Q: A proline on the target sits among several of the binder's hydrophobic side chains. The target is the substrate-binding protein of an ABC uptake transporter from Nitrososphaerota, and the binder is a 66-residue minibinder.

Target sequence: MLATIYTGSRPSQQQGSSQEQDKITVVASFYPLYEFASRVGGDRAEVSSLVPAGVEPHDWEPTPQDRQRVQSASMLVINSAGFESWADDMEANIVVNTSEGIELEHDDEGEGEEEDNDEHGHEGGVNPHIWLDPVLAKHQVEKIRDAMVSADPANANYYMEDADRFAAELDSLDAFIELELADCGKSDFVAFHDAFAHFAERYGLTQHSIHGASPEGEILPQRMQEIIELASELDINVIYSEDLIDSRLADTIAGEIPDGRVLVLSPIEGIDREEQQAGIGYIDKMKENVADLKVGLECRQQQ

Starting binder: MNRFQRMVAILEKARAMSEKEAEAVVEAYQEFLKAIGPGNESTSFTFLMIFLEYVLENKRRKRRRQ

Predicted structure:
């Protein structure tokens, strides 16, 4: 049985021993990179995710078994920009840093870096959630493509063709988002954590987050007060929760707001089993996000 | 002092507690909710429970990283 390409593995054919059994092995740090690498690799690469399905990636740490798996793989694909706290001490044959070459604006660093944020980390610095901007996601796909072509030149044409196909889908997604969000009554939205900064900047929106760039930090009562006051000031009645977390905090905030309601805005950091079995992927989840954003932003509906 | 400022003071005390002490505080709030009947609490009570739970979870995460 050739255990080829099944990014979701299925027995479906018998093949003899051949070069197909020596597929390159690609370990992606978490779900969006798993999907990107799977789309580029197709049947020619064996792609797996390090962070398990349904697990929150921000404070996840590899086990010794995970480290052995990475060490044995042809390459490790990471988001970086500080997203994978464990990556600096990971041993891998090749590390593909998919944020490399993206000009992420550094804050105005002056000599005395200001630390006016008690949440720490780098929420005030570079935001690592680049995969939520389809233009930046295309760059990530291109980095993965180049690494696979270099590691497995015998399949280069397949990797390039598959990457071009997915890049075209990302271009279509970018155009779709621009169209759908072109005429909205509001431009501000309340998200659960600071995941949508790059998305918001690209499409002319303003994100206000309940939590910082990582859900591991403590939530401050002053921030809740600010969010409730902001919602009143801007006439915001939708609070966005996330698909992999308990909505109780968002529900509670919405309870403080006239006509408050909770919708979901997925940071696409994981996929549950039902979504996987239904074939729901990155493009689908981004379109679902846009549909829910249109409600909160009061965007014009097509007749 | 508004309700969120009062919550800050409570949370500062919770942050200073050991993990075991913080667990006891969260449990006490859960027992109180059970006693008054779920759904009868104010949003302020729910906020405070959520904040206390985050304080506790953060202590657990810091311990697991060490």
């Amino acid at each position: 049985m050739l255990a080829t390409i099944y990014t979701g593995s299925r027995p479906s054919q018998q093949q003899g021993s051949s070069q197909e059994q020596d597929k390159i092995t690609v370990v992606a740090s978490f779900y969006p990179l798993y999907e990107f690498a799977s789309r580029v690799g197709g049947d020619r690469a064996e792609v797996s995710s390090l962070v398990p399905a349904g697990v929150e990636p921000h404070d996840w740490e590899p086990t010794p078994q995970d480290r052995q798996r990475v060490q044995s793989a042809s390459m490790l694909v990471i988001n970086s920009a500080g997203f994978e706290s464990w990556a600096d001490d990971m041993e891998a044959n090749i590390v593909v840093n998919t944020s490399e070459g993206i000009e992420l604006e550094h804050d105005d660093e002056g000599e005395g870096e200001e630390e006016d944020n008690d949440e720490h980390g780098h929420e005030g610095g570079v935001n690592p959630h680049i995969w939520l901007d389809p233009v930046l996601a295309k760059h990530q796909v291109e980095k993965i493509r180049d690494a696979m072509v270099s590691a497995d030149p015998a399949n280069a044409n397949y990797y390039m063709e598959d990457a071009d196909r997915f890049a075209a889908e990302l271009d279509s997604l970018d155009a779709f988002i621009e169209l759908e969000l072109a005429d909205c009554g509001k431009s501000d939205f309340v998200a659960f954590h600071d995941a949508f900064a790059h998305f918001a900047e690209r499409y002319g929106l303003t994100q206000h987050s309940i939590h910082g760039a990582s859900p591991e930090g403590e939530i401050l009562p002053q921030r809740m007060q600010e969010i409730i006051e902001l919602a009143s000031e801007l006439d915001i009645n939708v609070i966005y929760s996330e698909d992999l977390i308990d909505s109780r905090l968002a529900d509670t905030i919405a309870g403080e707001i006239p006509d408050g309601r909770v919708l979901v805005l997925s940071p696409i950091e994981g996929i549950d089993r039902e979504e996987q079995q239904a074939g729901i992927g990155y493009i689908d989840k981004m379109k679902e996000n846009v549909a829910d954003l249109k409600v909160g932003l009061e965007c014009r509906q097509q007749q | 002092m508004n309700r969120f400022q009062r919550m800050v003071a409570i949370l500062e005390k919770a942050r200073a507690m050991s993990e075991k002490e913080a667990e006891a505080v969260v449990e006490a709030y859960q027992e109180f909710l059970k006693a008054i009947g779920p759904g009868n609490e104010s949003t302020s009570f729910t906020f405070l429970m959520i904040f206390l739970e985050y304080v506790l979870e953060n202590k657990r995460r810091k311990r697991r990283r060490q």

How do they meet?

A: That proline, P221, is covered by F4, M7, V8 and L11 of the binder's first helix and F51 of its third. Every structure and outcome here comes from a prediction model, with nothing measured in a lab. Each design is compared with the template, the best binder so far.

Q: What does R65->E do, at the end of the binder's third helix?

A: By the model, the design is about as likely to bind, so the template stays. Binder R65 only grazes target E61, and the glutamate finds no lasting partner, so reversing the charge seems to disturb little.

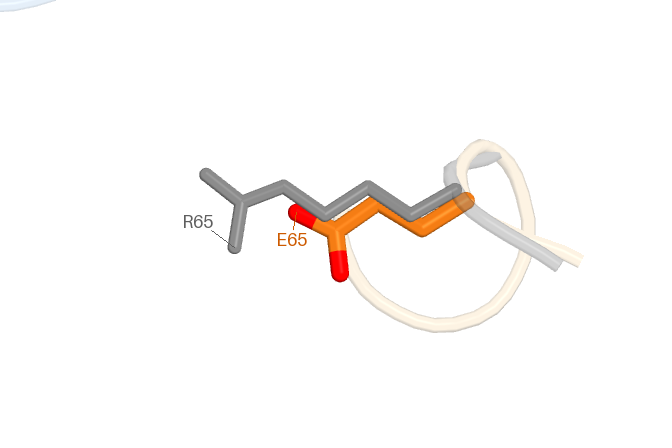
R65->E, with the old binder laid onto the new pose, the old side chain gray and the new orange; target residues, otherwise blue, are too distant to be drawn. In every panel, a dashed line is a polar contact in that particular model; the text counts only contacts that most of the models share.

Q: And F47->Y, in the same helix?

A: The model makes it far less likely to bind, and F47 stays. The phenylalanine lies against target M224, I228, L249, T252, I253 and E256, whereas the tyrosine design cannot be placed reliably. The added hydroxyl may be costly to bury in this mostly hydrophobic patch.

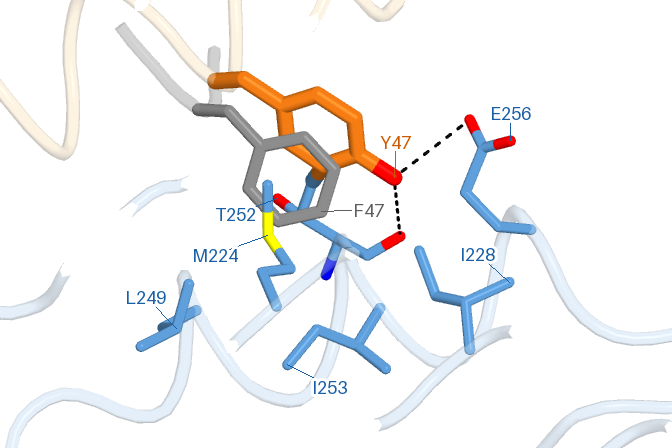
F47->Y, with target M224, I228, L249, T252, I253 and E256.

Q: What about Y54->S, further along?

A: This design is more likely to bind, by the model, and becomes the template. The tyrosine rests on target I219; serine keeps that contact and adds a hydrogen bond to its backbone. A small polar side chain plausibly fits this target loop better. Binder R65 also gains a salt bridge with target D59.

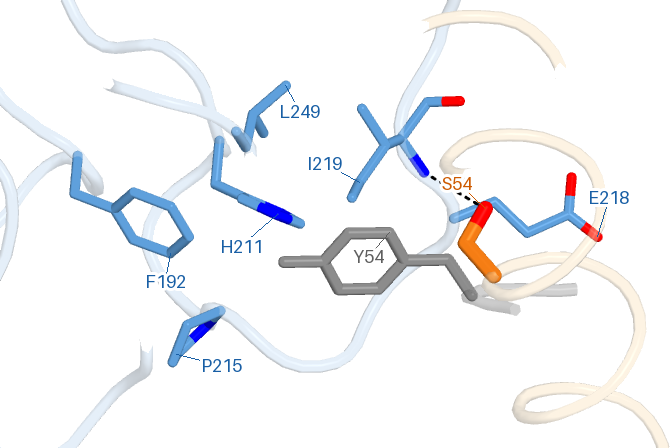
Y54->S, with nearby target residues including E218, I219 and L249.

Q: How does F4->W fare in the first helix?

A: Binding is predicted to be more likely, so W4 joins S54 in the template. Both rings lie against target P221, M224, Q225 and I228, and the larger tryptophan probably covers them more fully. The gain comes although binder N2 loses its hydrogen bond to target Q225.

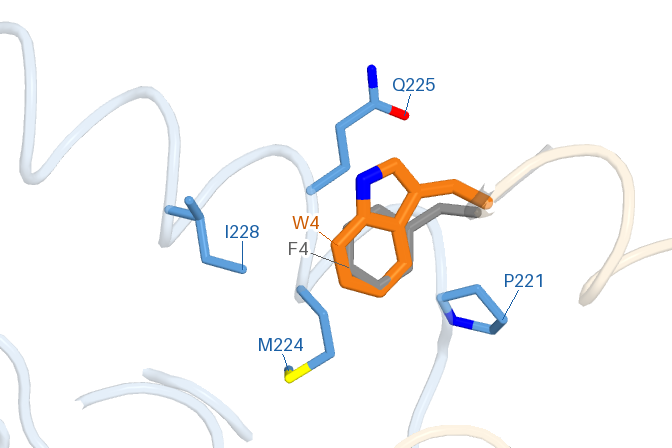
F4->W, with target P221, M224, Q225 and I228.

Q: What happens with R3->Y in the first helix and T46->H in the third?

A: Together they make binding far less likely in the model, and neither is kept. Binder R3 forms a salt bridge with target E256, while the uncharged tyrosine holds no stable contact. H46 touches target T252 as the threonine does. Binder F47 also loses target L249, and binder F51 loses target L220. The missing charge pair is a plausible cause, but the two mutations' effects cannot be separated.

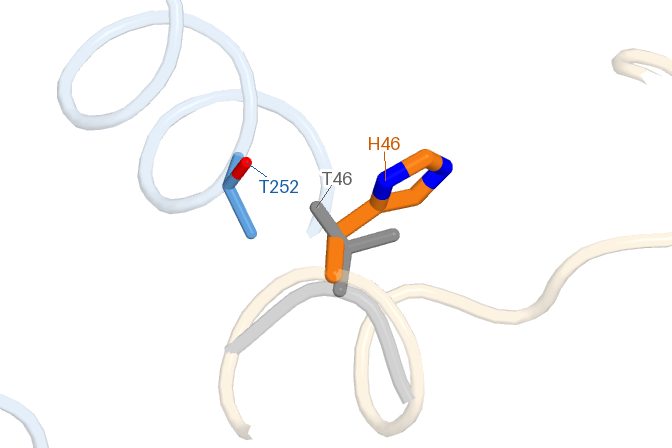
T46->H, with target T252.

Q: And a charged side chain at binder position 47, F47->K?

A: It is far less likely to bind, by the model, so the template stands. The ring's packing around target M224, L249 and I253 gives way to a complex with no dependable arrangement. Even with target E256 nearby, lysine seems a poor match for so much nonpolar surface.

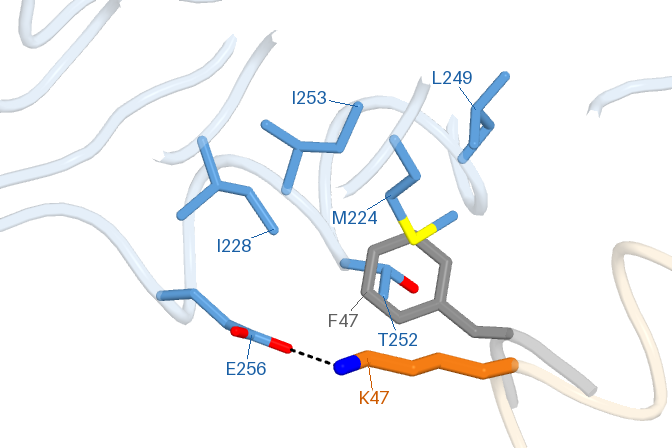
F47->K, with target M224, I228, L249, T252, I253 and E256.

Q: What does E53->D do in the third helix?

A: The model rates it less likely to bind, and E53 remains. Either acid forms a salt bridge with target R248, but binder T43 loses its packing on target T252 and its hydrogen bond to E256. Aspartate is one carbon shorter, so keeping the bridge may shift the helix.

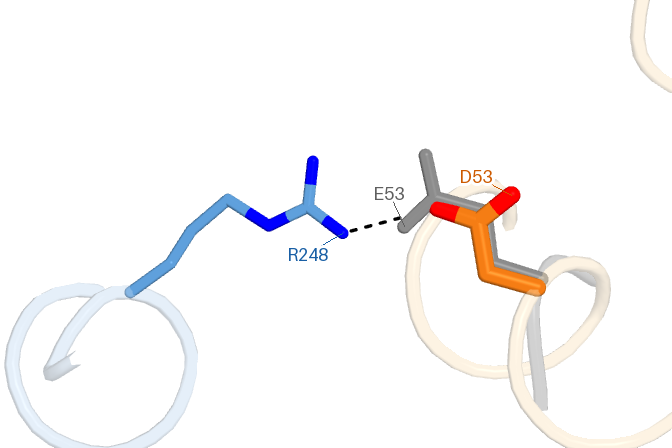
E53->D, with target R248.

Q: How about V8->E in the first helix with F45->Q in the third?

A: The pair is more likely to bind, by the model, and both enter the template. Binder V8 sits against target P221 and Q222, whereas glutamate just brushes P221. Position 45 has no lasting target contact either way. The contacts do not explain the gain, and neither mutation can be credited alone.

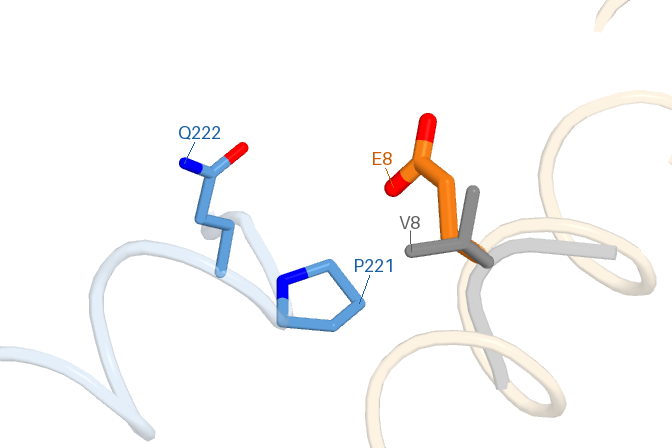
V8->E, with target P221 and Q222.

Q: And M7->W in the first helix with V55->K in the third?

A: Predicted binding becomes far less likely, and both are dropped. In the template, M7 touches target P221 and V55 touches target E218; after the mutations, the model finds no convincing placement. Tryptophan may crowd the proline, though the lysine could also be responsible.

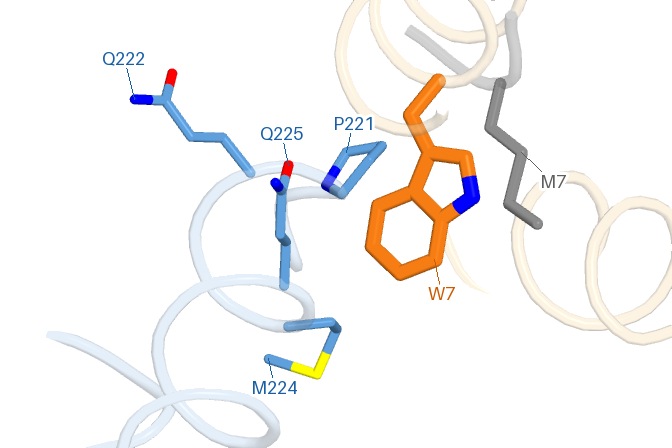
M7->W, laid onto the earlier design's pose, with target P221, Q222, M224 and Q225.

Q: What does R65->H do?

A: The modelled likelihood of binding is essentially unchanged, so R65 stays. Its salt bridge with target D59 is replaced by histidine's hydrogen bonds to target D59 and E61. One polar arrangement appears to substitute for another.

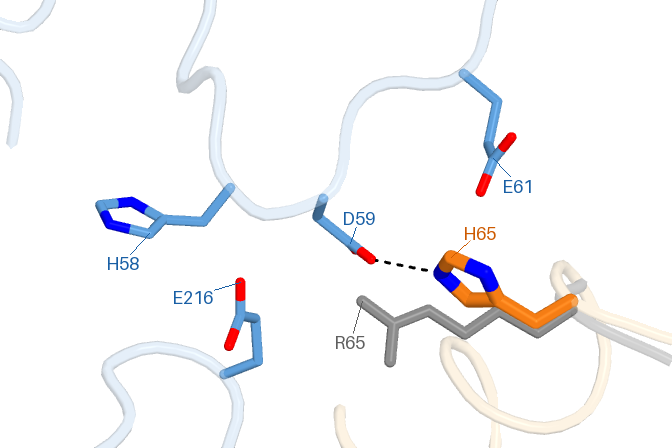
R65->H, with target H58, D59, E61 and E216.

Q: What about the third-helix neighbours I50->Y and F51->W?

A: This design is far less likely to bind, by the model, and is set aside. Binder I50 meets target R248 and L249, while tyrosine keeps only L249. F51 spans target I219, L220, P221 and M224; tryptophan keeps the last two and hydrogen-bonds to the I219 backbone. Meanwhile, binder S54 loses its hold on I219, backbone bond included, and binder R15 stops packing against target E218. The combined bulk may displace these neighbours, though neither mutation is isolated.

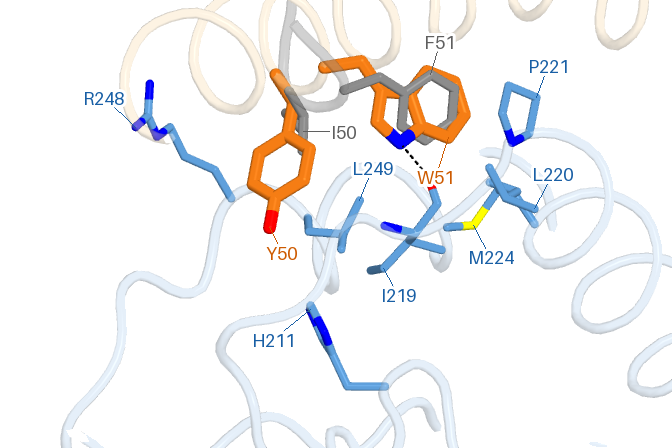
I50->Y and F51->W, with target residues including I219, P221, M224, R248 and L249.

Q: And E8->P in the first helix?

A: By the model, binding is far less likely, so E8 stays. Both residues only skim target P221, so that contact explains little. Proline lacks a backbone amide hydrogen and may distort the helix carrying W4, M7 and L11. Binder E57 also comes close to target D59, a potentially repulsive pairing.

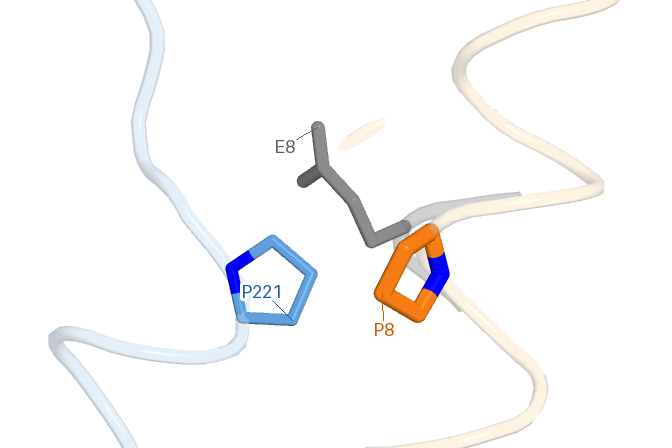
E8->P, with target P221.

Q: How do I50->M and S54->T fare together?

A: They leave the design less likely to bind in the model, and neither is retained. Methionine keeps isoleucine's contacts with target R248 and L249 and adds T252. Threonine keeps serine's packing and backbone bond at target I219 but loses E218. Methionine's flexibility or threonine's extra methyl group could be the cost.

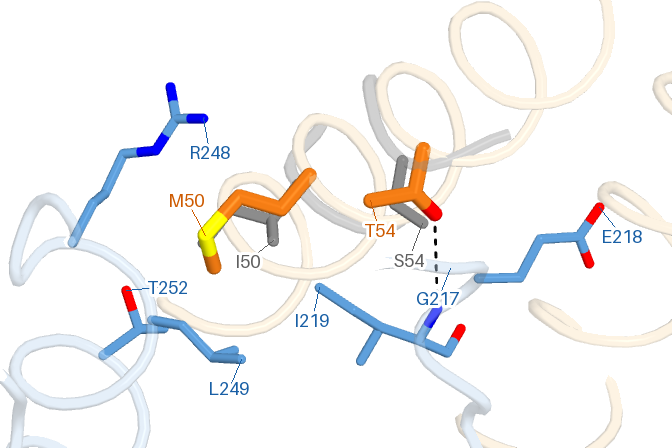
I50->M and S54->T, with target G217, E218, I219, R248, L249 and T252.

Q: What about M7->W with F47->N?

A: The model finds this far less likely to bind, and the template is unchanged. No trustworthy complex replaces the one with M7 on target P221 and F47 on the hydrophobic patch. Small, polar asparagine probably fills that patch poorly, but W7 may contribute too.

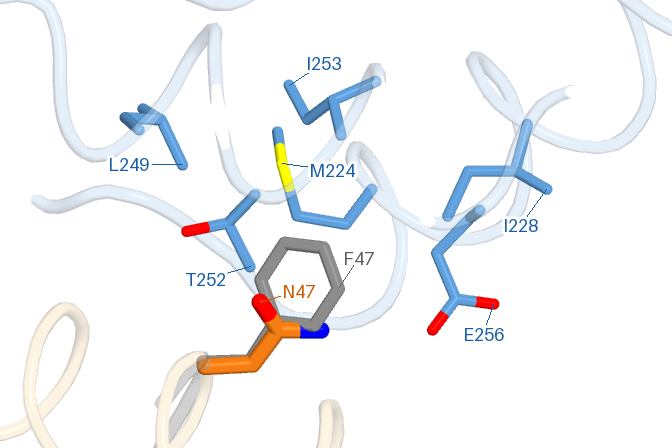
F47->N, laid onto the earlier design's pose, with target M224, I228, L249, T252, I253 and E256.

Q: And F47->P alone?

A: Binding is again far less likely, by the model, and F47 is kept. Of the ring's target partners, proline retains only T252. Binder T43 loses target T252 and E256, and binder T46 loses T252. Proline probably both leaves the patch uncovered and bends the helix.

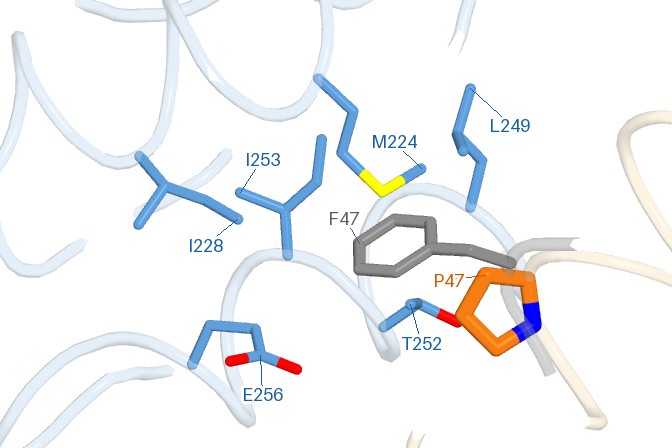
F47->P, with target M224, I228, L249, T252, I253 and E256.

Q: What does F51->I do?

A: It is about as likely to bind as the template, by the model, and F51 stays. Isoleucine keeps target I219 and P221 but gives up L220 and M224, while binder I50 gains I219. A smaller hydrophobic side chain seems sufficient here, perhaps with its neighbour's help.

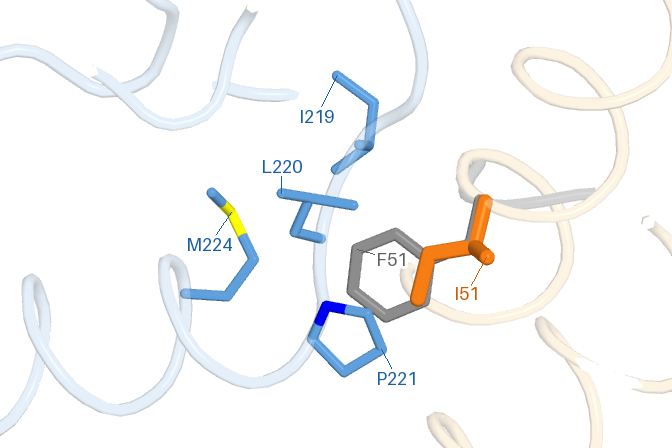
F51->I, with target I219, L220, P221 and M224.

Q: Which design ranks best overall?

A: The one carrying F4->W, V8->E, F45->Q and Y54->S. By the model, it is far more likely to bind than the starting binder, and its interface is predicted with confidence.

Its sequence: MNRWQRMEAILEKARAMSEKEAEAVVEAYQEFLKAIGPGNESTSQTFLMIFLESVLENKRRKRRRQ

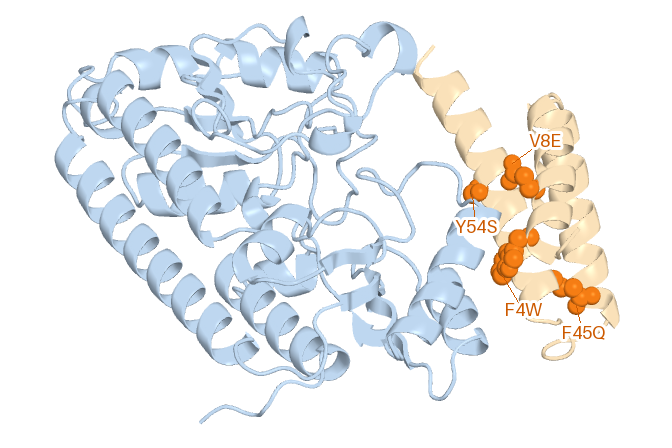
The whole final complex, target pale blue and binder pale orange, with side chains that differ from the start as orange spheres.

Q: What does this target want from a binder?

A: The predictions favor a hydrophobic centre, with binder F47 on the patch around target M224, I228, L249 and I253, and binder W4, M7, L11 and F51 around target P221. Tryptophan outranks phenylalanine at position 4, while position 51 accepts phenylalanine or isoleucine. At position 54, they favor a small serine that hydrogen-bonds to the backbone of target I219.

Around that centre, the favored design pairs binder R3 with target E256, R15 with target E218, E53 with target R248, and R61 with target D59. Glutamate is preferred to aspartate at 53, whereas position 65 tolerates change. The predictions argue against tyrosine or lysine at 47 and proline at 8 or 47. They also suggest caution with extra bulk at 7, 50 and 51 and with removing the charge at 3, though that evidence comes only from paired mutations.